The target was a hydrogenase maturation protease from a Gammaproteobacteria bacterium, possibly a single domain of the protein, and the binder was a nanobody (VHH). All structures and binding effects described here were calculated, and none was measured.

Target sequence: MKRVICLGSYQGNDVVAWRLADALQRGAEQRGDFEVLRCASPAQMLSLCAGTTALIVIDATPDLPPGCVRRVSEAELAGRPDCYPGCSSHGVDLLTALGVARALGDLPTRFAILGLGVGDGEPEQLVRHSLPAVLAELEKI

Starting nanobody sequence: EVQLVESGGGLVQTGDSLRLSCAASGSLSGIISMAWFRQAPGKQRELVARVISDGDINYADFAKVRFTISRDTAKQTVYLQMSSLRPEDTAVYYCAVLDVDGRYWGQGTQVTVSS

Predicted starting complex, target first:
Amino acid sequence: MKRVICLGSYQGNDVVAWRLADALQRGAEQRGDFEVLRCASPAQMLSLCAGTTALIVIDATPDLPPGCVRRVSEAELAGRPDCYPGCSSHGVDLLTALGVARALGDLPTRFAILGLGVGDGEPEQLVRHSLPAVLAELEKI
Amino acid sequence: EVQLVESGGGLVQTGDSLRLSCAASGSLSGIISMAWFRQAPGKQRELVARVISDGDINYADFAKVRFTISRDTAKQTVYLQMSSLRPEDTAVYYCAVLDVDGRYWGQGTQVTVSS
């Protein structure tokens, strides 16, 4: 089973990640080949990683253009600031959670982190621009 | 109302080649991938090959050498060139399209490879 974990909330810049989860959830019910989970923190994500053949983690990343989707390496996460005022950042906390999940054997070998560009713009428009790229990554993984 | 029409199946001999085609029509918002799956009697449906909108192609291990997937984006058509066919390739072959709005399946075309 493929799984998508969207790190976010219904507030602030993280809202785009959970609005994207809403759009993915609608498609998953019709397609049936992946599941979508929402997660408010990397710490909560630890309980959601196990039992999959493929895993994508989606996280808001303010250093990408709004609506852009790109694979992010763990090395790139290590170079990011932990926190910006007025936006969500999970960088170091995400790295820590991934390290723990890996040590427990809970990360599948088919694993990717997708950065979702946030910033100025309507969440629904950003989701519309990002959804095709996320679906393509789900097909690849 | 999306329709996928497969063609090109049939009865052939071991070692023969076949070319399957699948034309997609209807209201597609944005094709993400086009793929071929197959289902042999008593087995589960399995991926044969997939082409993704960015050009990436995935093949199942059994298909990597003998089968080639390609597409004609202008005609919304995907092809599967099958070479060196074996009896174990006998199956119903299904076209699948992933669009932004959903995943769609064709009715299937039978390929039978005799010894």
């Amino acid at each position: 089973m493929k799984r998508v974990i969207c790190l976010g909330s219904y507030q602030g810049n993280d809202v785009v990640a959970w609005r994207l989860a809403d759009a993915l959830q609608r498609g998953a019910e019709q397609r049936g080949d992946f599941e979508v989970l929402r997660c408010a923190s990397p710490a909560q994500m630890l309980s959601l990683c196990a039992g999959t053949t493929a895993l994508i983690v989606i996280d808001a990343t303010p250093d990408l253009p709004p609506g852009c989707v790109r694979r992010v390496s763990e090395a790139e996460l290590a170079g990011r600031p932990d926190c910006y005022p007025g936006c969500s950042s999970h960088g170091v906390d995400l790295l820590t959670a991934l390290g723990v999940a890996r040590a427990l054997g809970d990360l599948p070998t088919r694993f990717a982190i997708l950065g979702l560009g946030v910033g100025d713009g309507e969440p629904e428009q950003l989701v519309r621009h990002s959804l095709p790229a996320v679906l393509a990554e789900l097909e690849k993984i | 109302e999306v329709q996928l029409v497969e063609s090109g199946g049939g009865l052939v001999q071991t070692g023969d080649s076949l070319r399957l085609s699948c034309a997609a029509s209807g209201s597609l918002s944005g094709i993400i991938s086009m793929a071929w799956f197959r289902q042999a009697p008593g087995k589960q449906r399995e991926l044969v090959a997939r082409v993704i909108s960015d050009g990436d192609i995935n093949y199942a291990d059994f298909a990597k050498v003998r089968f080639t997937i390609s597409r004609d984006t202008a005609k919304q058509t995907v092809y599967l060139q099958m070479s060196s066919l074996r009896p174990e390739d006998t199956a119903v072959y299904y076209c699948a399209v992933l669009d932004v709005d959903g995943r769609y399946w064709g009715q299937g075309t039978q390929v039978t490879v005799s010894s």

The site was mostly helical, taking in target G27, Q30 and R31 and a stretch from L131 to K140, with K2 on a strand and D33 in a loop. It offered a nonpolar patch at L131, P132, L135 and A136, bordered by charged side chains. The starting nanobody met the patch and neighboring E139 and K140 mainly through CDR1 and CDR2, while CDR3 reached toward target R31 and D33. Residues are numbered sequentially along each chain, not by an antibody scheme, and all mutations were in the nanobody.

## Mutant 1: N58Y

N58, in CDR2 of the starting design, only grazed target E139. With N58Y, predicted binding was stronger, and this mutant became the current lead. The tyrosine made no persistent contact with the target, so the contacts did not explain the gain.

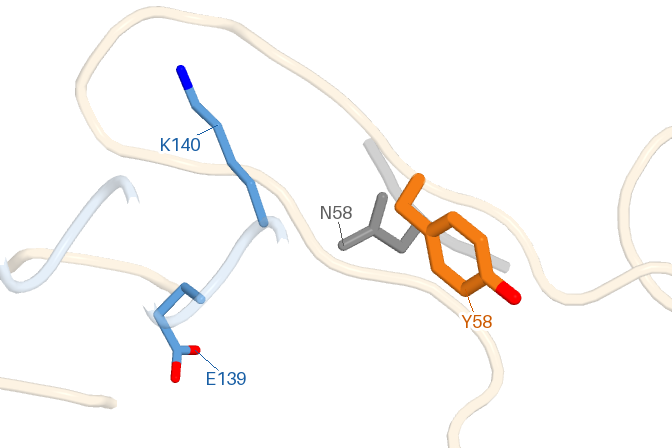
N58Y beside target E139 and K140, with the old side chain in gray, the new one in orange and target residues in blue. These views use one predicted model apiece and draw its polar contacts as dashes; the text goes by what most predictions agree on, which may be fewer bonds.

## Mutant 2: S29G+Y58N

This mutant replaced S29 in CDR1 with glycine and returned position 58 to asparagine. Neither old residue had a lasting target contact. The predicted effect was negative, and the current lead was kept. The new residues also stayed clear of the target. Giving up Y58 may account for the loss, in line with mutant 1, but extra loop flexibility from glycine could have contributed.

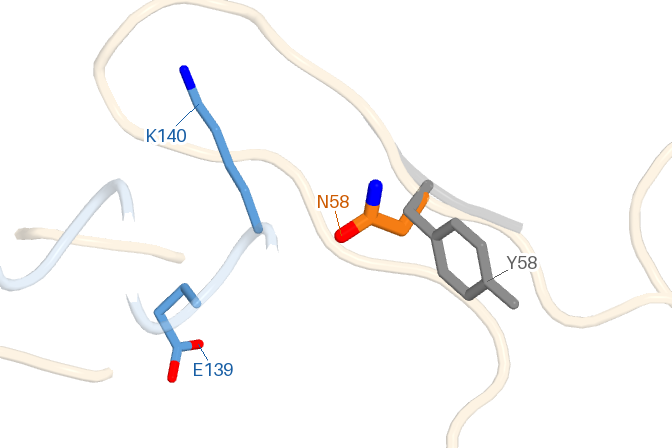
Y58N with target E139 and K140.

## Mutant 3: D54N+D101Y+G102A

D54 in CDR2 formed a salt bridge with target K140. In CDR3, D101 brushed target Q30, and G102 brushed Q30 and R31. The combination was computed to be strongly unfavorable and was dropped. No binding pose could be modelled with confidence, leaving no new contacts to examine. The loss of the negative charge facing K140 was a plausible cause, though this mutant could not separate it from the added bulk in CDR3.

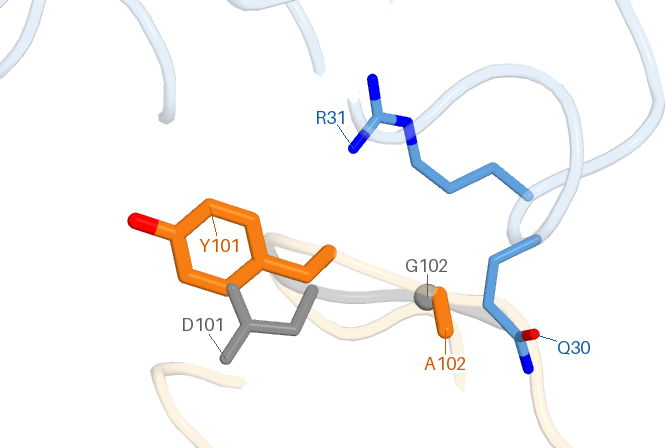
D101Y and G102A, overlaid on the earlier design's pose, with target Q30 and R31.

## Mutant 4: R50K+D56Y+L98I

R50 in CDR2 lay against target E139, forming a salt bridge with its side chain and a hydrogen bond with its backbone. D56 rested on target K140 and paired with its charge, while L98 in CDR3 touched target R31 and E139. Predicted binding was stronger, and all three mutations entered the current lead.

K50 kept the salt bridge and hydrogen bond, although it came near the like charge of target K2. Y56 lay against K140 without a salt bridge, and I98 kept the partners of the leucine. Elsewhere, nanobody S33 lost its close packing with E139, and V100 lost a backbone hydrogen bond to target R31. Nanobody R103 gave up its salt bridge to E139 and approached the positive charge of R31. An aromatic ring can cover the hydrocarbon stem of a lysine, so Y56 may have complemented the charge pairing by D54, but no single mutation could be credited.

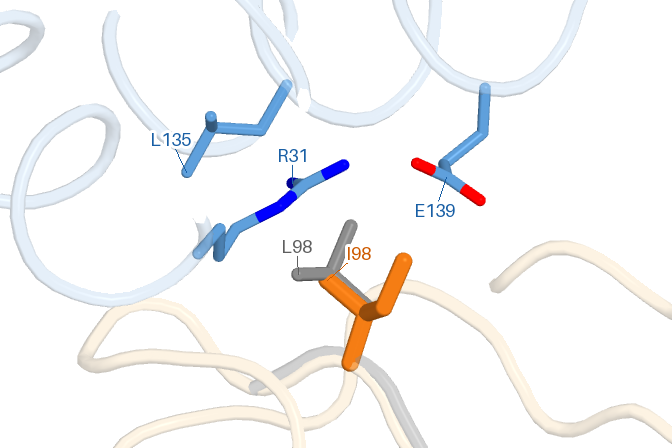
L98I with target R31, L135 and E139.

## Mutant 5: I32V+D101Y

I32 in CDR1 sat on the nonpolar patch, against target P132, L135 and A136, while D101 had only a glancing contact with target Q30. The pair was computed to be unfavorable and was not carried forward.

V32 retained only L135, and Y101 reached target R26 and G27. Nanobody S33 settled against target E139 and V100 against L135, but D54 neared the like charge of target E137, and R103 lost its backbone hydrogen bond to Q30. The shorter valine probably left part of the patch uncovered, although the tyrosine's share in the result was unknown.

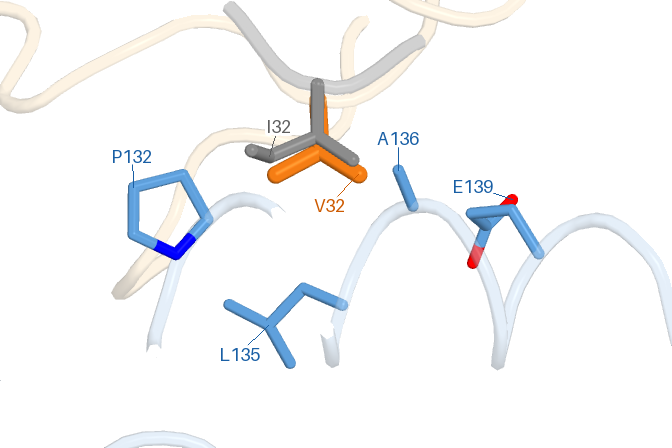
I32V with target P132, L135, A136 and E139.

## Mutant 6: S33R+D101W

Nanobody S33, in CDR1, was hydrogen-bonded to target E139, and D101 skimmed target Q30. The predicted effect was neutral, so the current lead stayed in place.

The new R33 lay along E139 and formed a salt bridge with it, while nanobody K50 lost its own bridge to that glutamate. W101 spread over target R26, G27 and L131. The arginine appeared to take over an existing charge pairing instead of adding to it, and the extra surface covered by tryptophan brought no net gain in this combination.

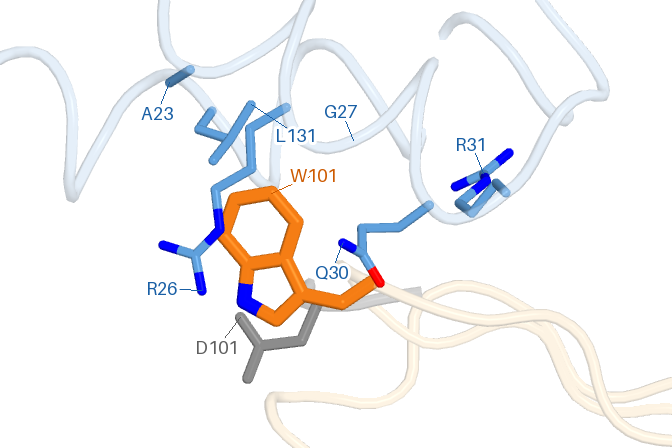
D101W with target A23, R26, G27, Q30, R31 and L131.

## Mutant 7: S53T

S53 in CDR2 made marginal contact with target A136. Predicted binding was essentially unchanged by S53T, which was not adopted. The threonine had no consistent target contact, suggesting that this position lay at the edge of the interface, where an extra methyl group mattered little.

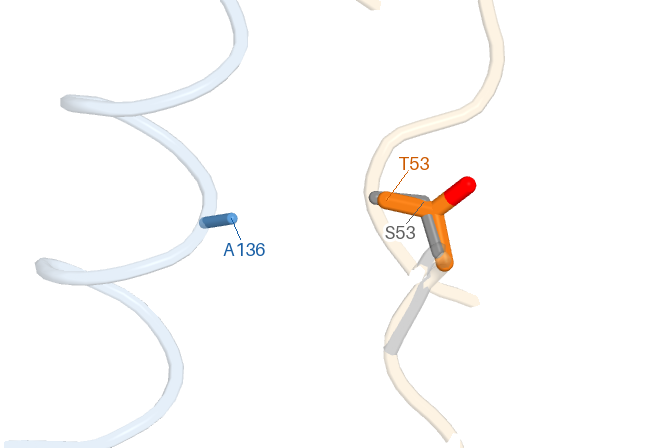
S53T with target A136.

## Mutant 8: D54N

Here the mutation of D54, the salt-bridge partner of target K140, was made alone. Predicted binding was much weaker, and the current lead was retained. The mutant had no reliable pose. Asparagine is close to aspartate in size and shape but is uncharged, so the charge pairing with K140 was probably central to the modelled interface. This mutation could also have been enough to explain mutant 3.

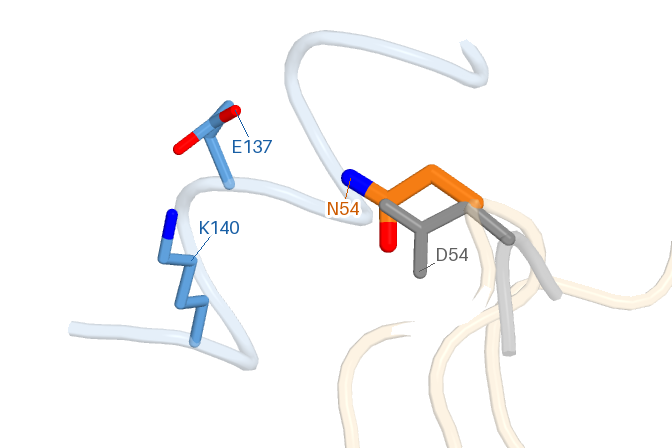
D54N with target E137 and K140.

## Mutant 9: I32M

I32M put a longer, flexible side chain where isoleucine covered target P132, L135 and A136. The predicted effect was strongly negative, and the mutation was set aside. The nanobody could not be placed on the target with confidence. Methionine is also nonpolar, so the patch seemed to need a particular shape as well as hydrophobicity.

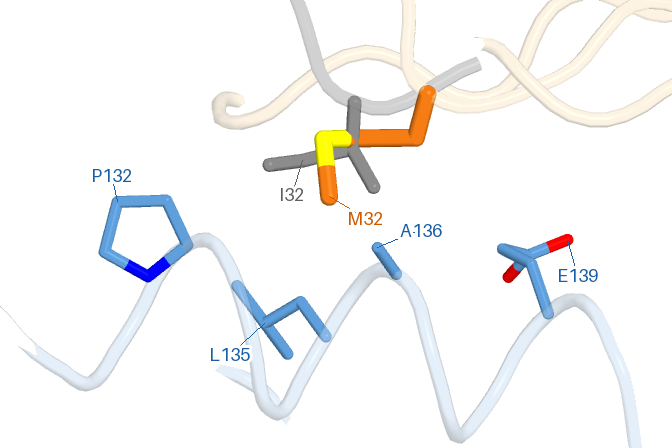
I32M with target P132, L135, A136 and E139.

## Mutant 10: I32L

I32L exchanged the same isoleucine, on target P132, L135 and A136, for its isomer. This was computed to be highly unfavorable, leaving the current lead as it was. Again no dependable pose emerged. Leucine has the same volume but branches one carbon farther from the backbone. Valine, which branches at the beta carbon as isoleucine does, had preserved a pose with less coverage. The position therefore appeared to need both the early branch and the full length of isoleucine.

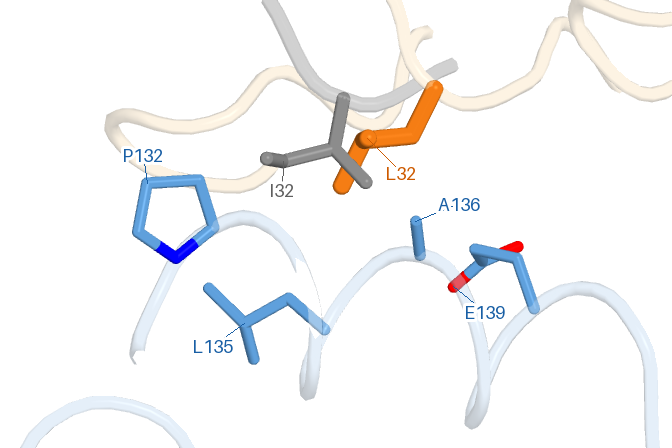
I32L with target P132, L135, A136 and E139.

## Mutant 11: I52V+D99I

I52 in CDR2 nestled against target A136, E139 and K140, whereas D99 in CDR3 had no regular target contact. The predicted effect was positive, and the current lead took on both mutations.

V52 kept all the partners of the isoleucine, and I99 remained off the target. Nanobody S33 regained close contact with target E139 and V100 came to rest on L135, although D54 moved near the like charge of target E137. The smaller valine may have let the loops seat more closely, or I99 may have altered the shape of CDR3. The two effects were not separated.

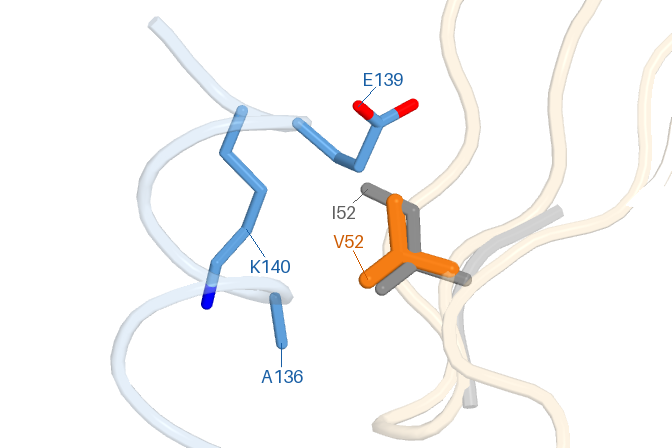
I52V with target A136, E139 and K140.

## Mutant 12: Y56W+R103Y

Y56 lay on target K140. R103, in CDR3, formed a salt bridge with target D33 and a backbone hydrogen bond with Q30, while sitting near the like charge of R31. Predicted binding was weaker with this pair, and it was discarded.

W56 still covered K140, and Y103 leaned on R31 without the polar links of the arginine. Nanobody V52 and I98 both lost contact with target E139. Those links may have been worth more than relief from the repulsion with R31, though the larger tryptophan could also have shifted the fit.

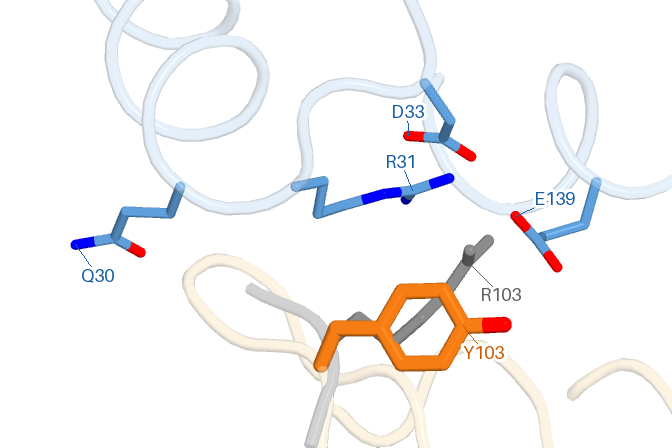
R103Y with target Q30, R31, D33 and E139.

## Mutant 13: V52L+D101G

V52 touched target A136, E139 and K140, and D101 lightly met target G27 and Q30. The mutations were computed to be unfavorable together, so the current lead stood.

L52 reached the same residues as valine, and G101 only grazed Q30. Nanobody S33, however, lost both its hydrogen bond and its packing with target E139, while D54 moved away from E137. The differently branched leucine may have displaced E139 from S33, but a more flexible CDR3 was another possible cause.

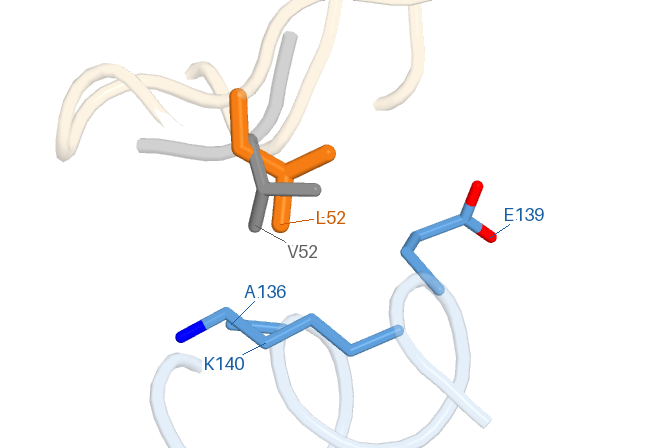
V52L with target A136, E139 and K140.

## Mutant 14: V52A

V52A trimmed the side chain facing target A136, E139 and K140 to a methyl group. Predicted binding was far weaker, and the mutant was not kept. Its pose was too uncertain to interpret. Alanine probably left a gap between A136 and the hydrocarbon portions of the charged side chains, a space that valine and isoleucine had both filled.

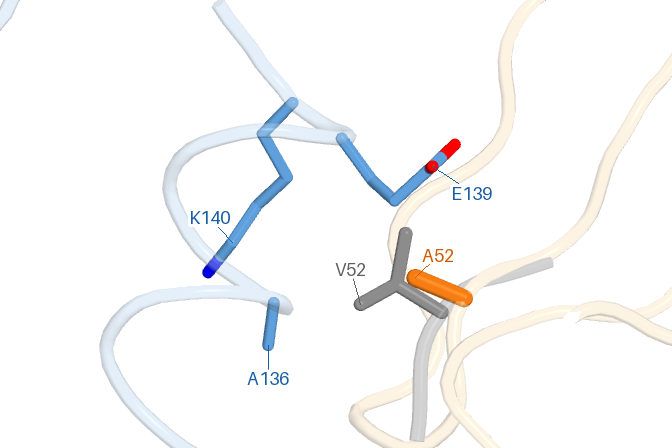
V52A with target A136, E139 and K140.

## Mutant 15: V52F+I98F+G102S

V52 sat against target A136, E139 and K140, I98 bridged target R31 and E139, and G102 lay at the fringe of Q30 and R31. The predicted effect was large and negative, and none of the mutations was retained. No trustworthy pose was found. Aromatic rings on either side of E139 may have crowded the interface, but the loss could not be assigned to either phenylalanine or to the serine.

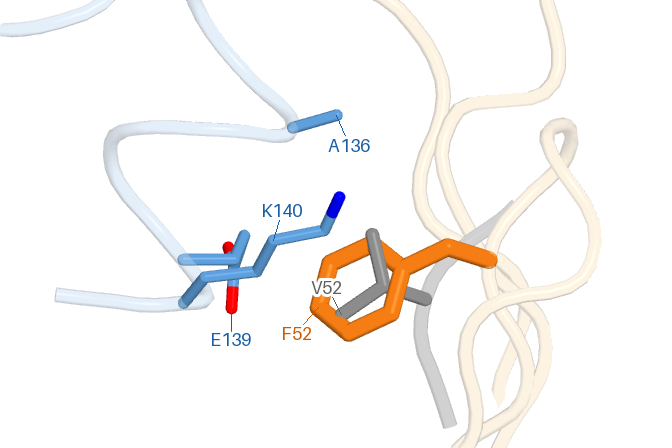
V52F with target A136, E139 and K140.

## Mutant 16: I32L+Y56L+V100I

I32 covered target P132, L135 and A136, Y56 rested on K140, and V100 in CDR3 touched target L131 and L135. The set was computed to be very unfavorable, and the current lead was unchanged. The binding pose was again unresolved. I32L alone had produced the same result in an earlier lead, so it was the likely cause, and little could be learned about Y56L or V100I.

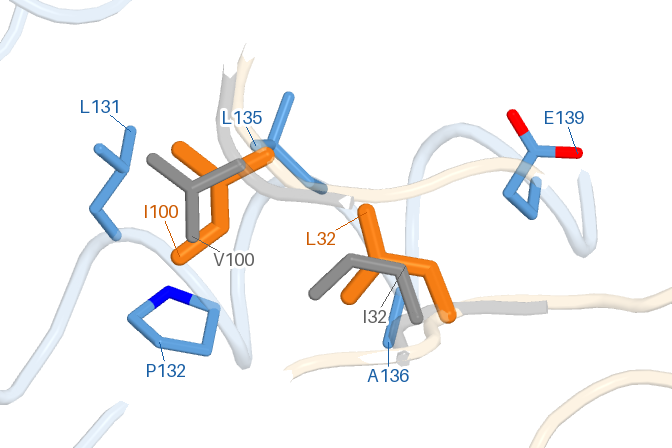
I32L and V100I with target L131, P132, L135, A136 and E139.

## Final design

The best design was mutant 11, which carried R50K+I52V+D56Y+N58Y+L98I+D99I relative to the start. Its predicted binding was much stronger than that of the starting nanobody, and its interface was modelled with confidence.

Final nanobody sequence: EVQLVESGGGLVQTGDSLRLSCAASGSLSGIISMAWFRQAPGKQRELVAKVVSDGYIYYADFAKVRFTISRDTAKQTVYLQMSSLRPEDTAVYYCAVIIVDGRYWGQGTQVTVSS

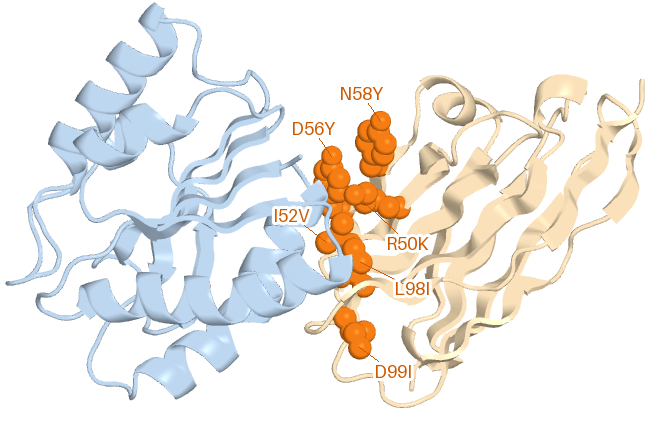
The final complex, with the target in pale blue, the nanobody in pale orange and side chains that differ from the start as orange spheres.

## What the predictions favored

The predictions favored closely fitted aliphatic side chains on the target's nonpolar patch, with complementary charges around it. The clearest preferences were isoleucine at nanobody position 32, over target P132, L135 and A136, a negative charge at 54 facing target K140, and a medium, beta-branched residue at 52 against target A136, E139 and K140.

Supporting roles, not tested singly, fell to nanobody S33 and K50 as polar partners of target E139, Y56 along K140, I98 between R31 and E139, and V100 on L131 and L135. Nanobody R103 supplied a positive charge for target D33. Y58 was favored without a lasting contact, and I99, also off the target, came as part of a favorable pair.

The predictions argued most directly against neutralizing nanobody D54, putting leucine or methionine at 32, and shrinking 52 to alanine. Mutants with leucine or phenylalanine at 52, or without R103, also had weaker predicted binding, though other mutations accompanied those changes. No mutant with an aromatic residue at 101 gave a predicted gain, even when the ring reached more of the target.